An arginine on one of the target's helices lies against both a leucine and a phenylalanine of the nanobody, at a site where many positive charges surround a hydrophobic patch. The target is the protein component of ribonuclease P from Chloroflexus aurantiacus. Every structure and outcome described here comes from computation, and none has been checked by experiment.

Target sequence: MRRAYRLRRPEQFRRVRQEGRTFTSPWLILTVAPARRRTLRCGFVVSRRVGGAVQRNRARRRVREAVRLLLPRLTAGYDMVFTIRTPEVIDAPFTQLQDDITALLRQACLLPAPTNETVSPVSDTPLPQHERGSQ

Starting nanobody sequence: QVQLAETGGGLVQPGGARTLSCAASESITNFDMHGWYRQAPGKPRELVAEIEDDGTTNYGDSLKGRFTISRDNAANTVNLQMNNLAPEDTALYYCNALQSRDDYFVLYWGQGTQVTVSS

Here is the predicted structure of the unmutated complex.
């Protein structure tokens, strides 16, 4: 079975942490580095301070789901790592978790401003290339 | 590396129908979810439809009933059937595909295909 290489390979995580910009909230650390394709890669690391394996898996799933819902709105061409640093993530209201993640992504300039009705630079994300448009 | 290619765009008369197809460079069964998004000039990208590997679908608020997403494993495509098209459906349509693991996501985007509904 063919598997695409995962962001969690140690060298990919190391590059993001060494070269990336870091943004912090009470619950999360976001580190972001440029990538060279029309892809978004998101890795999730859970601090041992969160708890045991069951607690860490639950925290990971909650943050992953909140990020998953935002992925299609993010600017493409970046690798990022979310580090989950507190057990409070496990039981926080999901909407509050979403707000925390949204604020981090806005600080990183990966989401449009709250007023979506302006002509934003979002048009820099995938547009048809000449080979497609010239058929 | 994974590549997605959209086909099926073009000019359509109002009330018309069109099927968009998203081909992937590897088996579509390798992805947890596929989606179709659209972006009209001056507007943010919006969800049109998504389909999970278990067949669960989700549609943009006002699009269900006119648009249908489906997976064709034999053709290795994810298709968007669009019916009763109107000028407000004019947009650049993108497919995407999500690979998900316990501790990471990769989201891939196609280059997009233009659908234009003439008035």
């Amino acid at each position: 079975m063919r598997r695409a290489y995962r962001l969690r390979r140690p060298e990919q995580f190391r590059r993001v942490r060494q070269e990336g910009r870091t943004f912090t909230s009470p619950w999360l650390i976001l580190t972001v580095a440029p990538a060279r394709r029309r892809t978004l890669r998101c890795g999730f690391v859970v601090s041992r301070r969160v708890g045991g394996a069951v607690q860490r898996n639950r925290a990971r799933r909650r943050v992953r789901e909140a990020v998953r819902l935002l992925l299609p709105r993010l600017t493409a061409g970046y690798d990022m790592v979310f580090t989950i640093r507190t057990p409070e993530v496990i039981d926080a209201p999901f909407t509050q978790l979403q707000d925390d993640i949204t604020a981090l992504l806005r600080q990183a300039c990966l989401l449009p401003a709250p007023t979506n009705e302006t002509v934003s630079p979002v048009s820099d994300t995938p547009l048809p290339q000449h080979e497609r448009g010239s058929q | 590396q994974v590549q997605l290619a959209e086909t099926g765009g073009g000019l359509v008369q109002p009330g018309g129908a069109r099927t968009l197809s998203c081909a992937a460079s590897e088996s579509i069964t390798n992805f947890d979810m596929h989606g179709w998004y659209r972006q009209a000039p001056g507007k943010p990208r919006e969800l049109v439809a998504e389909i999970e590997d278990d067949g669960t679908t989700n549609y943009g608020d006002s699009l269900k009933g006119r648009f249908t997403i489906s997976r064709d494993n034999a053709a290795n495509t994810v298709n968007l059937q669009m019916n009763n098209l109107a000028p407000e459906d004019t947009a650049l349509y993108y497919c995407n595909a999500l690979q998900s693991r316990d501790d990471y996501f990769v989201l891939y985007w196609g280059q997009g295909t233009q659908v234009t509904v003439s008035s």

Numbering runs sequentially along each chain and follows no antibody scheme. That arginine is the target's Arg68. In the starting model, the nanobody's CDR3 loop runs alongside a target strand, its Asp103, Phe105 and Leu107 making backbone hydrogen bonds to the target's Phe44, Cys42 and Leu40, respectively. This design is the initial running best.

## Trial 1: Lysine at 107

The mutation is lysine in place of the binder's Leu107, which packs against the target's Leu40 and Leu71. Predicted affinity falls sharply, and the variant cannot be placed reliably on the target. Lysine probably brings an unwelcome charge into a hydrophobic spot on an already positive surface.

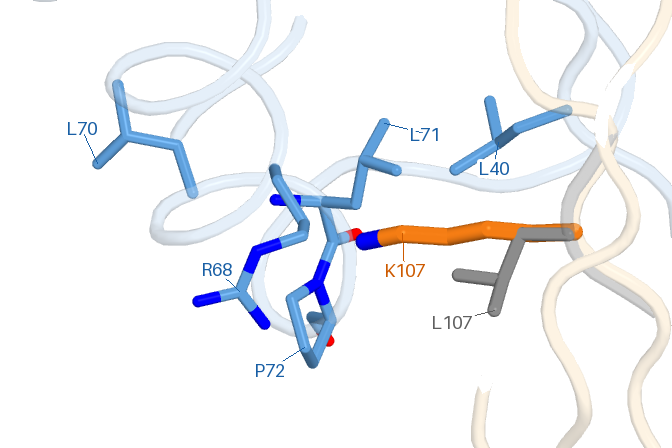
Lysine in place of Leu107, overlaid on the earlier pose near target Leu40, Leu71 and Pro72, with the old side chain gray, the new one orange and target residues blue. These views use one predicted model apiece and draw its polar contacts as dashes; the description keeps to bonds found in a majority of the models.

## Trial 2: Positions 33 and 107

Tryptophan goes in place of the binder's Met33, a CDR1 residue that grazes target Arg68, and methionine in place of Leu107, the partner of target Leu40 and Leu71. The calculation strongly disfavors the pair and yields no dependable complex. Methionine is hydrophobic but more flexible than leucine, and tryptophan is bulky, so either could be responsible.

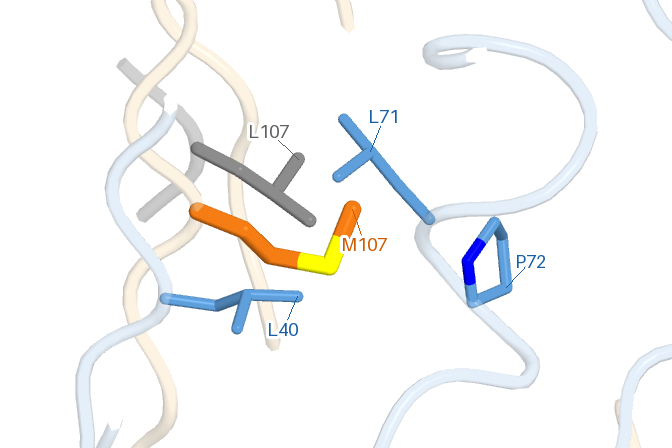
Methionine in place of Leu107, with target Leu40, Leu71 and Pro72.

## Trial 3: Leucine at 100, proline at 107

This variant has leucine in place of the binder's Ser100, which only brushes target Arg64, and proline in place of the strand-pairing Leu107. It underperforms badly in silico, with no trustworthy binding geometry. Proline lacks an amide hydrogen and could disrupt the backbone pairing with target Leu40, though the mutation at 100 may also contribute.

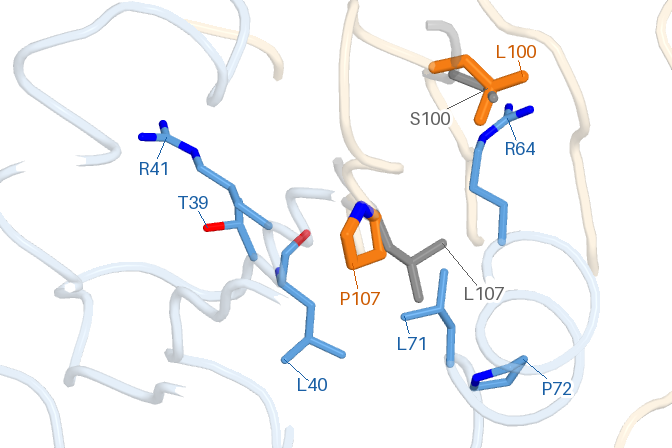
Proline in place of Leu107 and leucine in place of Ser100, overlaid on the earlier pose near target Leu40, Arg64 and Leu71.

## Trial 4: Asparagine at 100, threonine at 107

The same binder positions receive asparagine in place of Ser100, at the edge of target Arg64, and threonine in place of Leu107, against target Leu40 and Leu71. The combination is computed to be highly unfavorable, and its placement is uncertain. Threonine suits strands but may be too short and polar for this patch; its effect cannot be separated from the asparagine's.

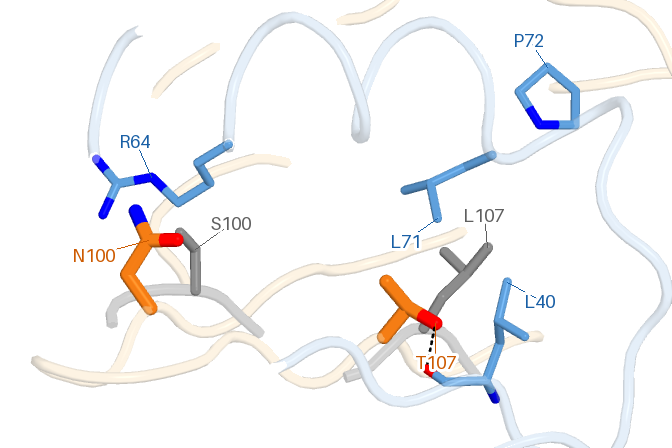
Threonine in place of Leu107 and asparagine in place of Ser100, with target Leu40, Arg64 and Leu71.

## Trial 5: Positions 101 and 106

Aspartate is put in place of the binder's Arg101, which forms a backbone hydrogen bond to target Arg64, and glutamine in place of Val106, which rests on target Arg41. The modelled interface deteriorates severely, leaving no credible pose. Adding an acid near a basic target is evidently no guarantee. Losing valine, a good strand former, may be the problem, but the cause is unresolved.

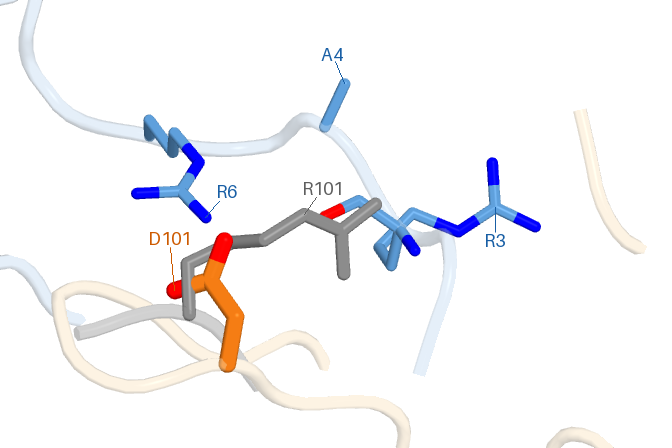
Aspartate in place of Arg101, with target Arg3, Ala4 and Arg6.

## Trial 6: Serine at 107

Serine in place of the binder's Leu107 is the sole mutation, shortening the side chain that meets target Leu40 and Leu71. Predicted affinity falls steeply, and no reliable pose emerges. Serine is uncharged and can still make backbone hydrogen bonds, so the result suggests that the hydrophobic side chain itself matters.

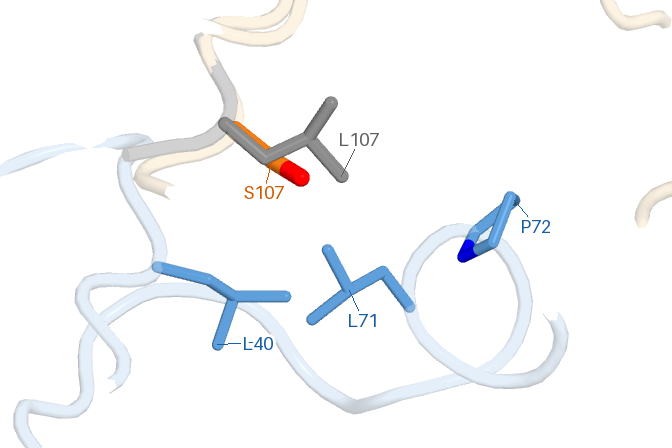
Serine in place of Leu107, overlaid on the earlier pose near target Leu40, Leu71 and Pro72.

## Trial 7: Positions 98 and 107

The binder takes asparagine in place of Leu98, which lies against target Arg68, and phenylalanine in place of Leu107, which contacts target Leu40 and Leu71. The variant is heavily disfavored by the calculation, with its position on the target in doubt. The ring may be too large, or asparagine may cover the arginine's hydrocarbon stem poorly. The starting design remains the running best.

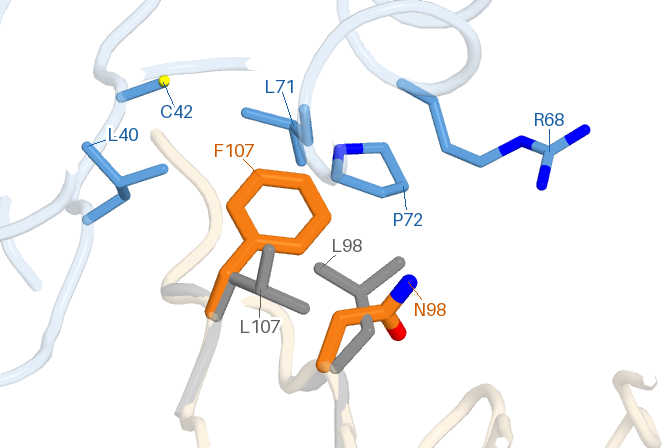
Phenylalanine in place of Leu107 and asparagine in place of Leu98, overlaid on the earlier pose near target Leu40, Arg68 and Leu71.

## Trial 8: Positions 29 and 100

Isoleucine goes in place of the binder's Thr29, a CDR1 residue with no lasting target contact, and glutamate in place of Ser100, which skims target Arg64. Predicted affinity rises, and this variant becomes the running best.

The pose shifts, with Glu100 forming a salt bridge to target Arg68 and Ile29 lightly touching target Met1. Glutamate has the charge and reach to engage the helix's arginines, making it the likelier contributor, although this trial does not isolate it.

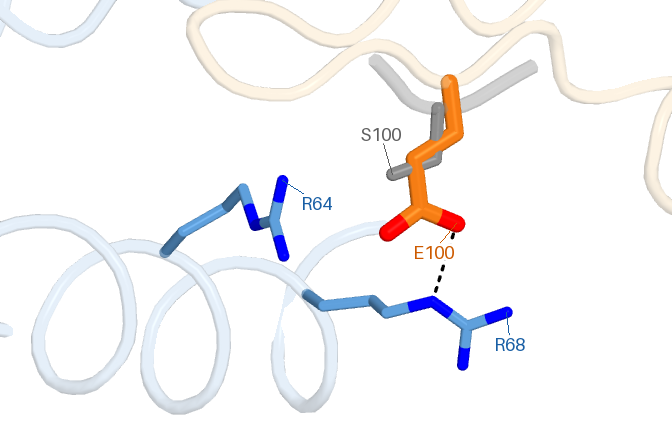
Glutamate in place of Ser100, with target Arg64 and Arg68.

## Trial 9: Methionine at 29

Next comes methionine in place of the binder's Ile29, whose only contact is the faint one with target Met1. Predicted affinity is essentially unchanged, so the running best keeps isoleucine. Met29 has no persistent partner, while the binder's Gln1 gains a hydrogen bond to target Arg36. Position 29 appears peripheral.

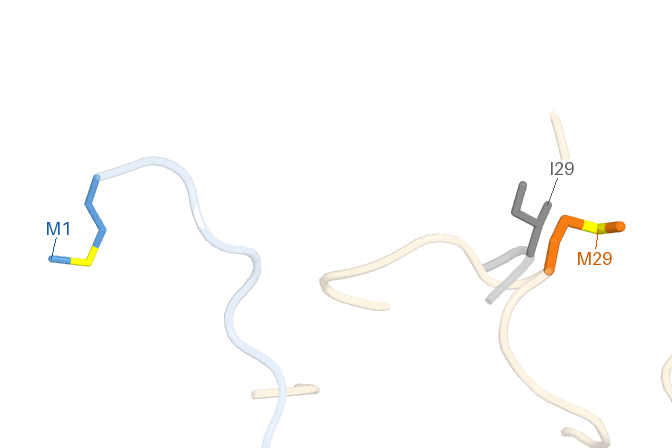
Methionine in place of Ile29, with target Met1.

## Trial 10: Positions 99 and 101

Leucine is introduced in place of the binder's Gln99, which makes no consistent target contact, and glycine in place of Arg101, with its backbone hydrogen bond to target Arg64. The modelled interface improves, and both mutations join the running best.

Leu99 packs against target Tyr5, and Gly101 preserves the hydrogen bond, which needs no binder side chain. Elsewhere, the binder's Asp32 gains packing and a salt bridge with target Arg2, and its Arg45 meets target Pro121. New hydrophobic contact, a more flexible loop and the removal of a positive charge could each help.

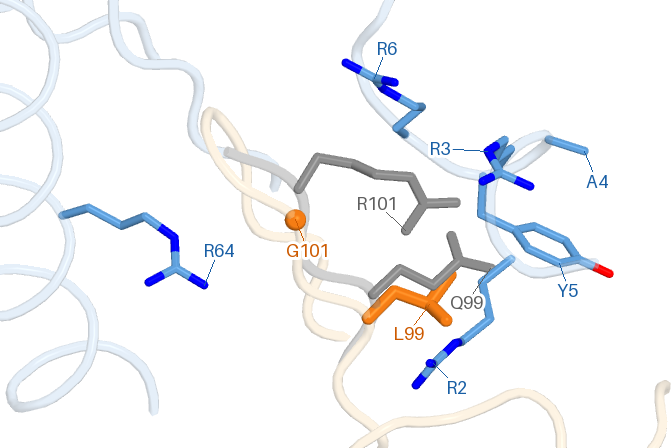
Glycine in place of Arg101 and leucine in place of Gln99, with target Arg2, Tyr5 and Arg64.

## Trial 11: Positions 32 and 103

Tryptophan stands in place of the binder's Asp32, the salt-bridge partner of target Arg2, and phenylalanine in place of Asp103, whose backbone pairs with target Phe44. The variant greatly underperforms in silico and has no convincing pose. Trading acids for large aromatics plausibly sacrifices attraction to the arginine-rich surface and adds crowding, though neither mutation is tested alone.

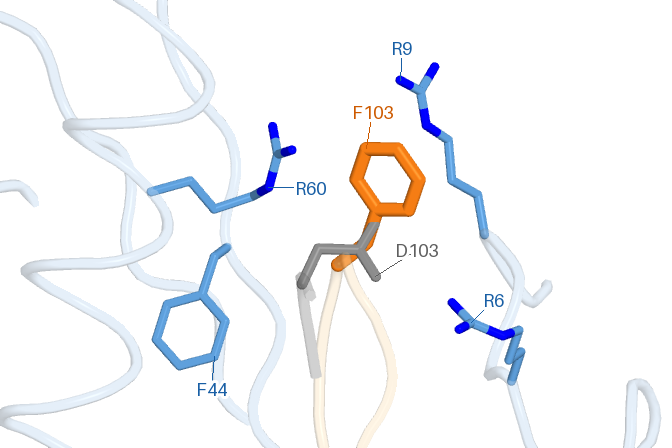
Phenylalanine in place of Asp103, with target Arg6, Arg9, Phe44 and Arg60.

## Trial 12: Isoleucine at 100

The single mutation is isoleucine in place of the binder's Glu100, which in the running best forms salt bridges with target Arg64 and Arg68. It is computed to be strongly unfavorable.

Ile100 makes only glancing contact with Arg68, and the salt bridges are gone. The binder's Asp32 also stops packing on target Arg2, and a gain in packing between binder Leu107 and target Leu40 does not compensate. This is the clearest evidence for glutamate at 100, probably because its charge complements the arginines.

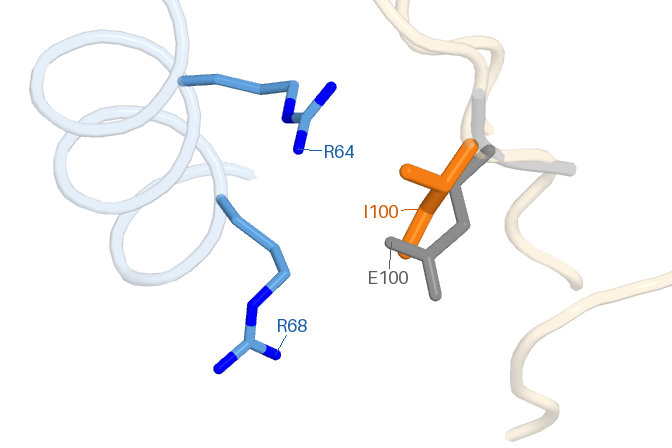
Isoleucine in place of Glu100, with target Arg64 and Arg68.

## Trial 13: Positions 101 and 105

Leucine goes in place of the binder's Gly101, hydrogen bonded to target Arg64, and tyrosine in place of Phe105. That ring sits in a pocket formed by target Cys42, Phe44, Arg64, Val67, Arg68 and Leu71. Predicted affinity falls a long way, and the complex cannot be modelled with confidence. Tyrosine's hydroxyl may find no room or partner in the pocket, or leucine may constrain the loop.

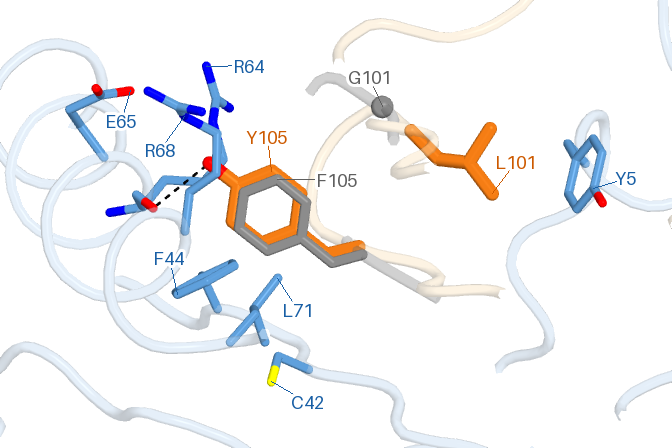
Tyrosine in place of Phe105 and leucine in place of Gly101, with target Cys42, Phe44, Arg64, Arg68 and Leu71.

## Trial 14: Positions 33 and 105

Tyrosine in place of the binder's pocket-filling Phe105 now comes with tyrosine in place of Met33, on the fringe of target Arg68. The calculation disfavors this pair by a wide margin and settles on no reliable pose. Tyr105 is the common suspect in this trial and the previous one, but an aromatic at 33 also accompanies the large loss in trial 2.

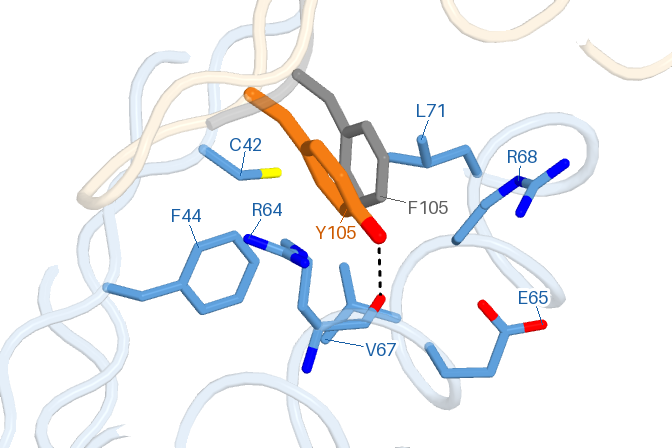
Tyrosine in place of Phe105, with target Cys42, Phe44, Val67, Arg68 and Leu71.

## Trial 15: Arginine at 102

Arginine is placed in the loop in place of the binder's Asp102, which has marginal contact with target Arg60 and Arg64. The variant performs about equally in silico, and the running best stays.

Arg102 makes a backbone hydrogen bond to Arg64 but brings its charge near Arg60. The binder's Asp103 gains packing on target Arg9, while its Asp32 loses packing on target Arg2 and its Gln39 loses a hydrogen bond to target Val119. These changes may cancel, or the side chain may be exposed enough to tolerate either charge.

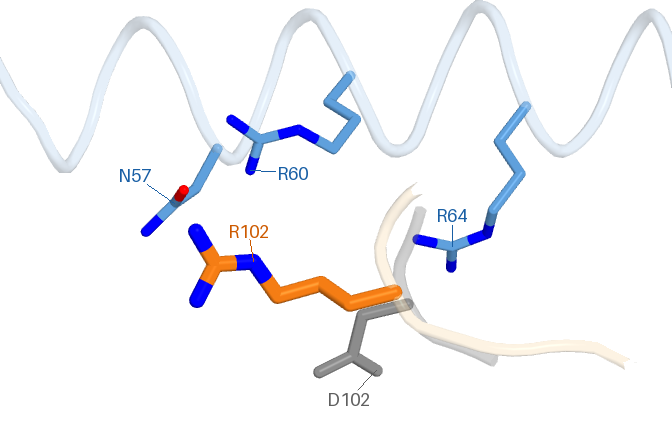
Arginine in place of Asp102, with target Asn57, Arg60 and Arg64.

## Trial 16: Leucine at 105

This trial puts leucine in place of the binder's Phe105, in the pocket between the target's strand and helix. The mutation is favored by the calculation and enters the running best.

Leu105 no longer packs on target Cys42, but keeps the backbone hydrogen bond to it and the contacts with Phe44, Arg64, Val67, Arg68 and Leu71. The binder's Leu98 gains packing on target Arg68, and its Glu100 on target Arg64, while its Leu99 moves from target Tyr5 to Leu7. Binder Asp32 and Tyr104 lose packing on target Arg2 and Arg6, respectively. A smaller hydrophobic side chain may let the loop settle more snugly, consistent with the poor showing of both tyrosine variants.

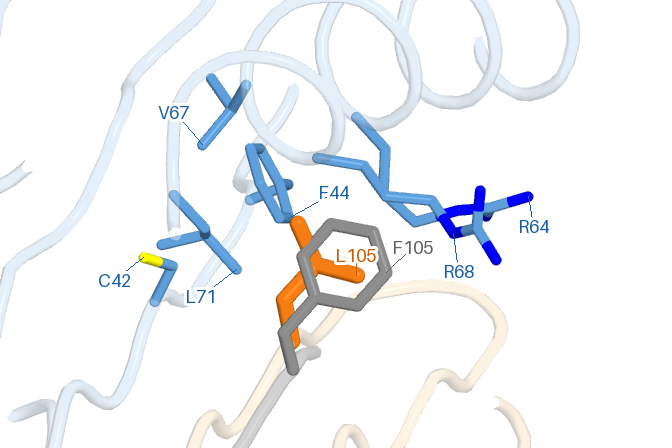
Leucine in place of Phe105, with target Cys42, Phe44, Arg64, Val67, Arg68 and Leu71.

## Trial 17: Positions 99 and 102

Glutamate goes in place of the binder's Leu99, now against target Arg3 and Leu7, and also in place of Asp102, now making a backbone hydrogen bond to target Arg64. Predicted affinity holds roughly steady, and neither mutation is kept. Glu99 packs on target Arg6 and forms a salt bridge with it, while Glu102 retains the hydrogen bond. The new charge pair may simply offset the lost hydrophobic contact.

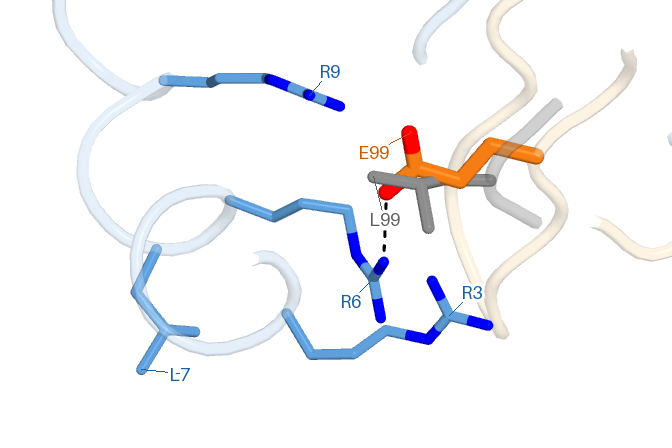
Glutamate in place of Leu99, with target Arg3, Arg6, Leu7 and Arg9.

The best design overall is that of trial 16, carrying Ile29, Leu99, Glu100, Gly101 and Leu105. It far outperforms the starting nanobody in silico, and its interface is modelled with confidence.

Final nanobody sequence: QVQLAETGGGLVQPGGARTLSCAASESIINFDMHGWYRQAPGKPRELVAEIEDDGTTNYGDSLKGRFTISRDNAANTVNLQMNNLAPEDTALYYCNALLEGDDYLVLYWGQGTQVTVSS

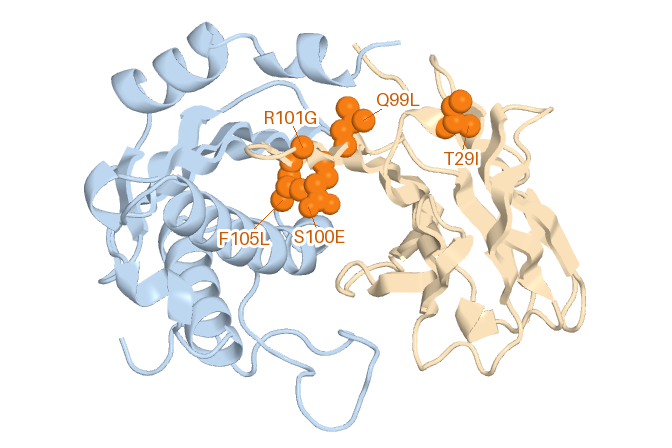
The final complex, with the target pale blue, the binder pale orange and the side chains that differ from the start as orange spheres.

For this target, the predictions favor a binder that pairs its backbone with target Arg38, Leu40, Cys42 and Phe44 and anchors that strand with leucines at 105 and 107. Leucine beats phenylalanine at 105, and every variant lacking Leu107 fares much worse, with lysine and serine each sufficient for the loss. Binder position 100 calls for glutamate facing target Arg64 and Arg68.

The predictions also favor keeping the binder's Asp32 and Asp103, which in the final model form salt bridges with target Arg3 and Arg8, along with Leu98, Gly101 and Val106, though that evidence comes from paired mutations. Positions 29, 99 and 102 appear more tolerant. They argue against polar or charged residues at 107 and isoleucine at 100 and, less certainly, against tyrosine at 105 and large aromatics at 32, 33 and 103.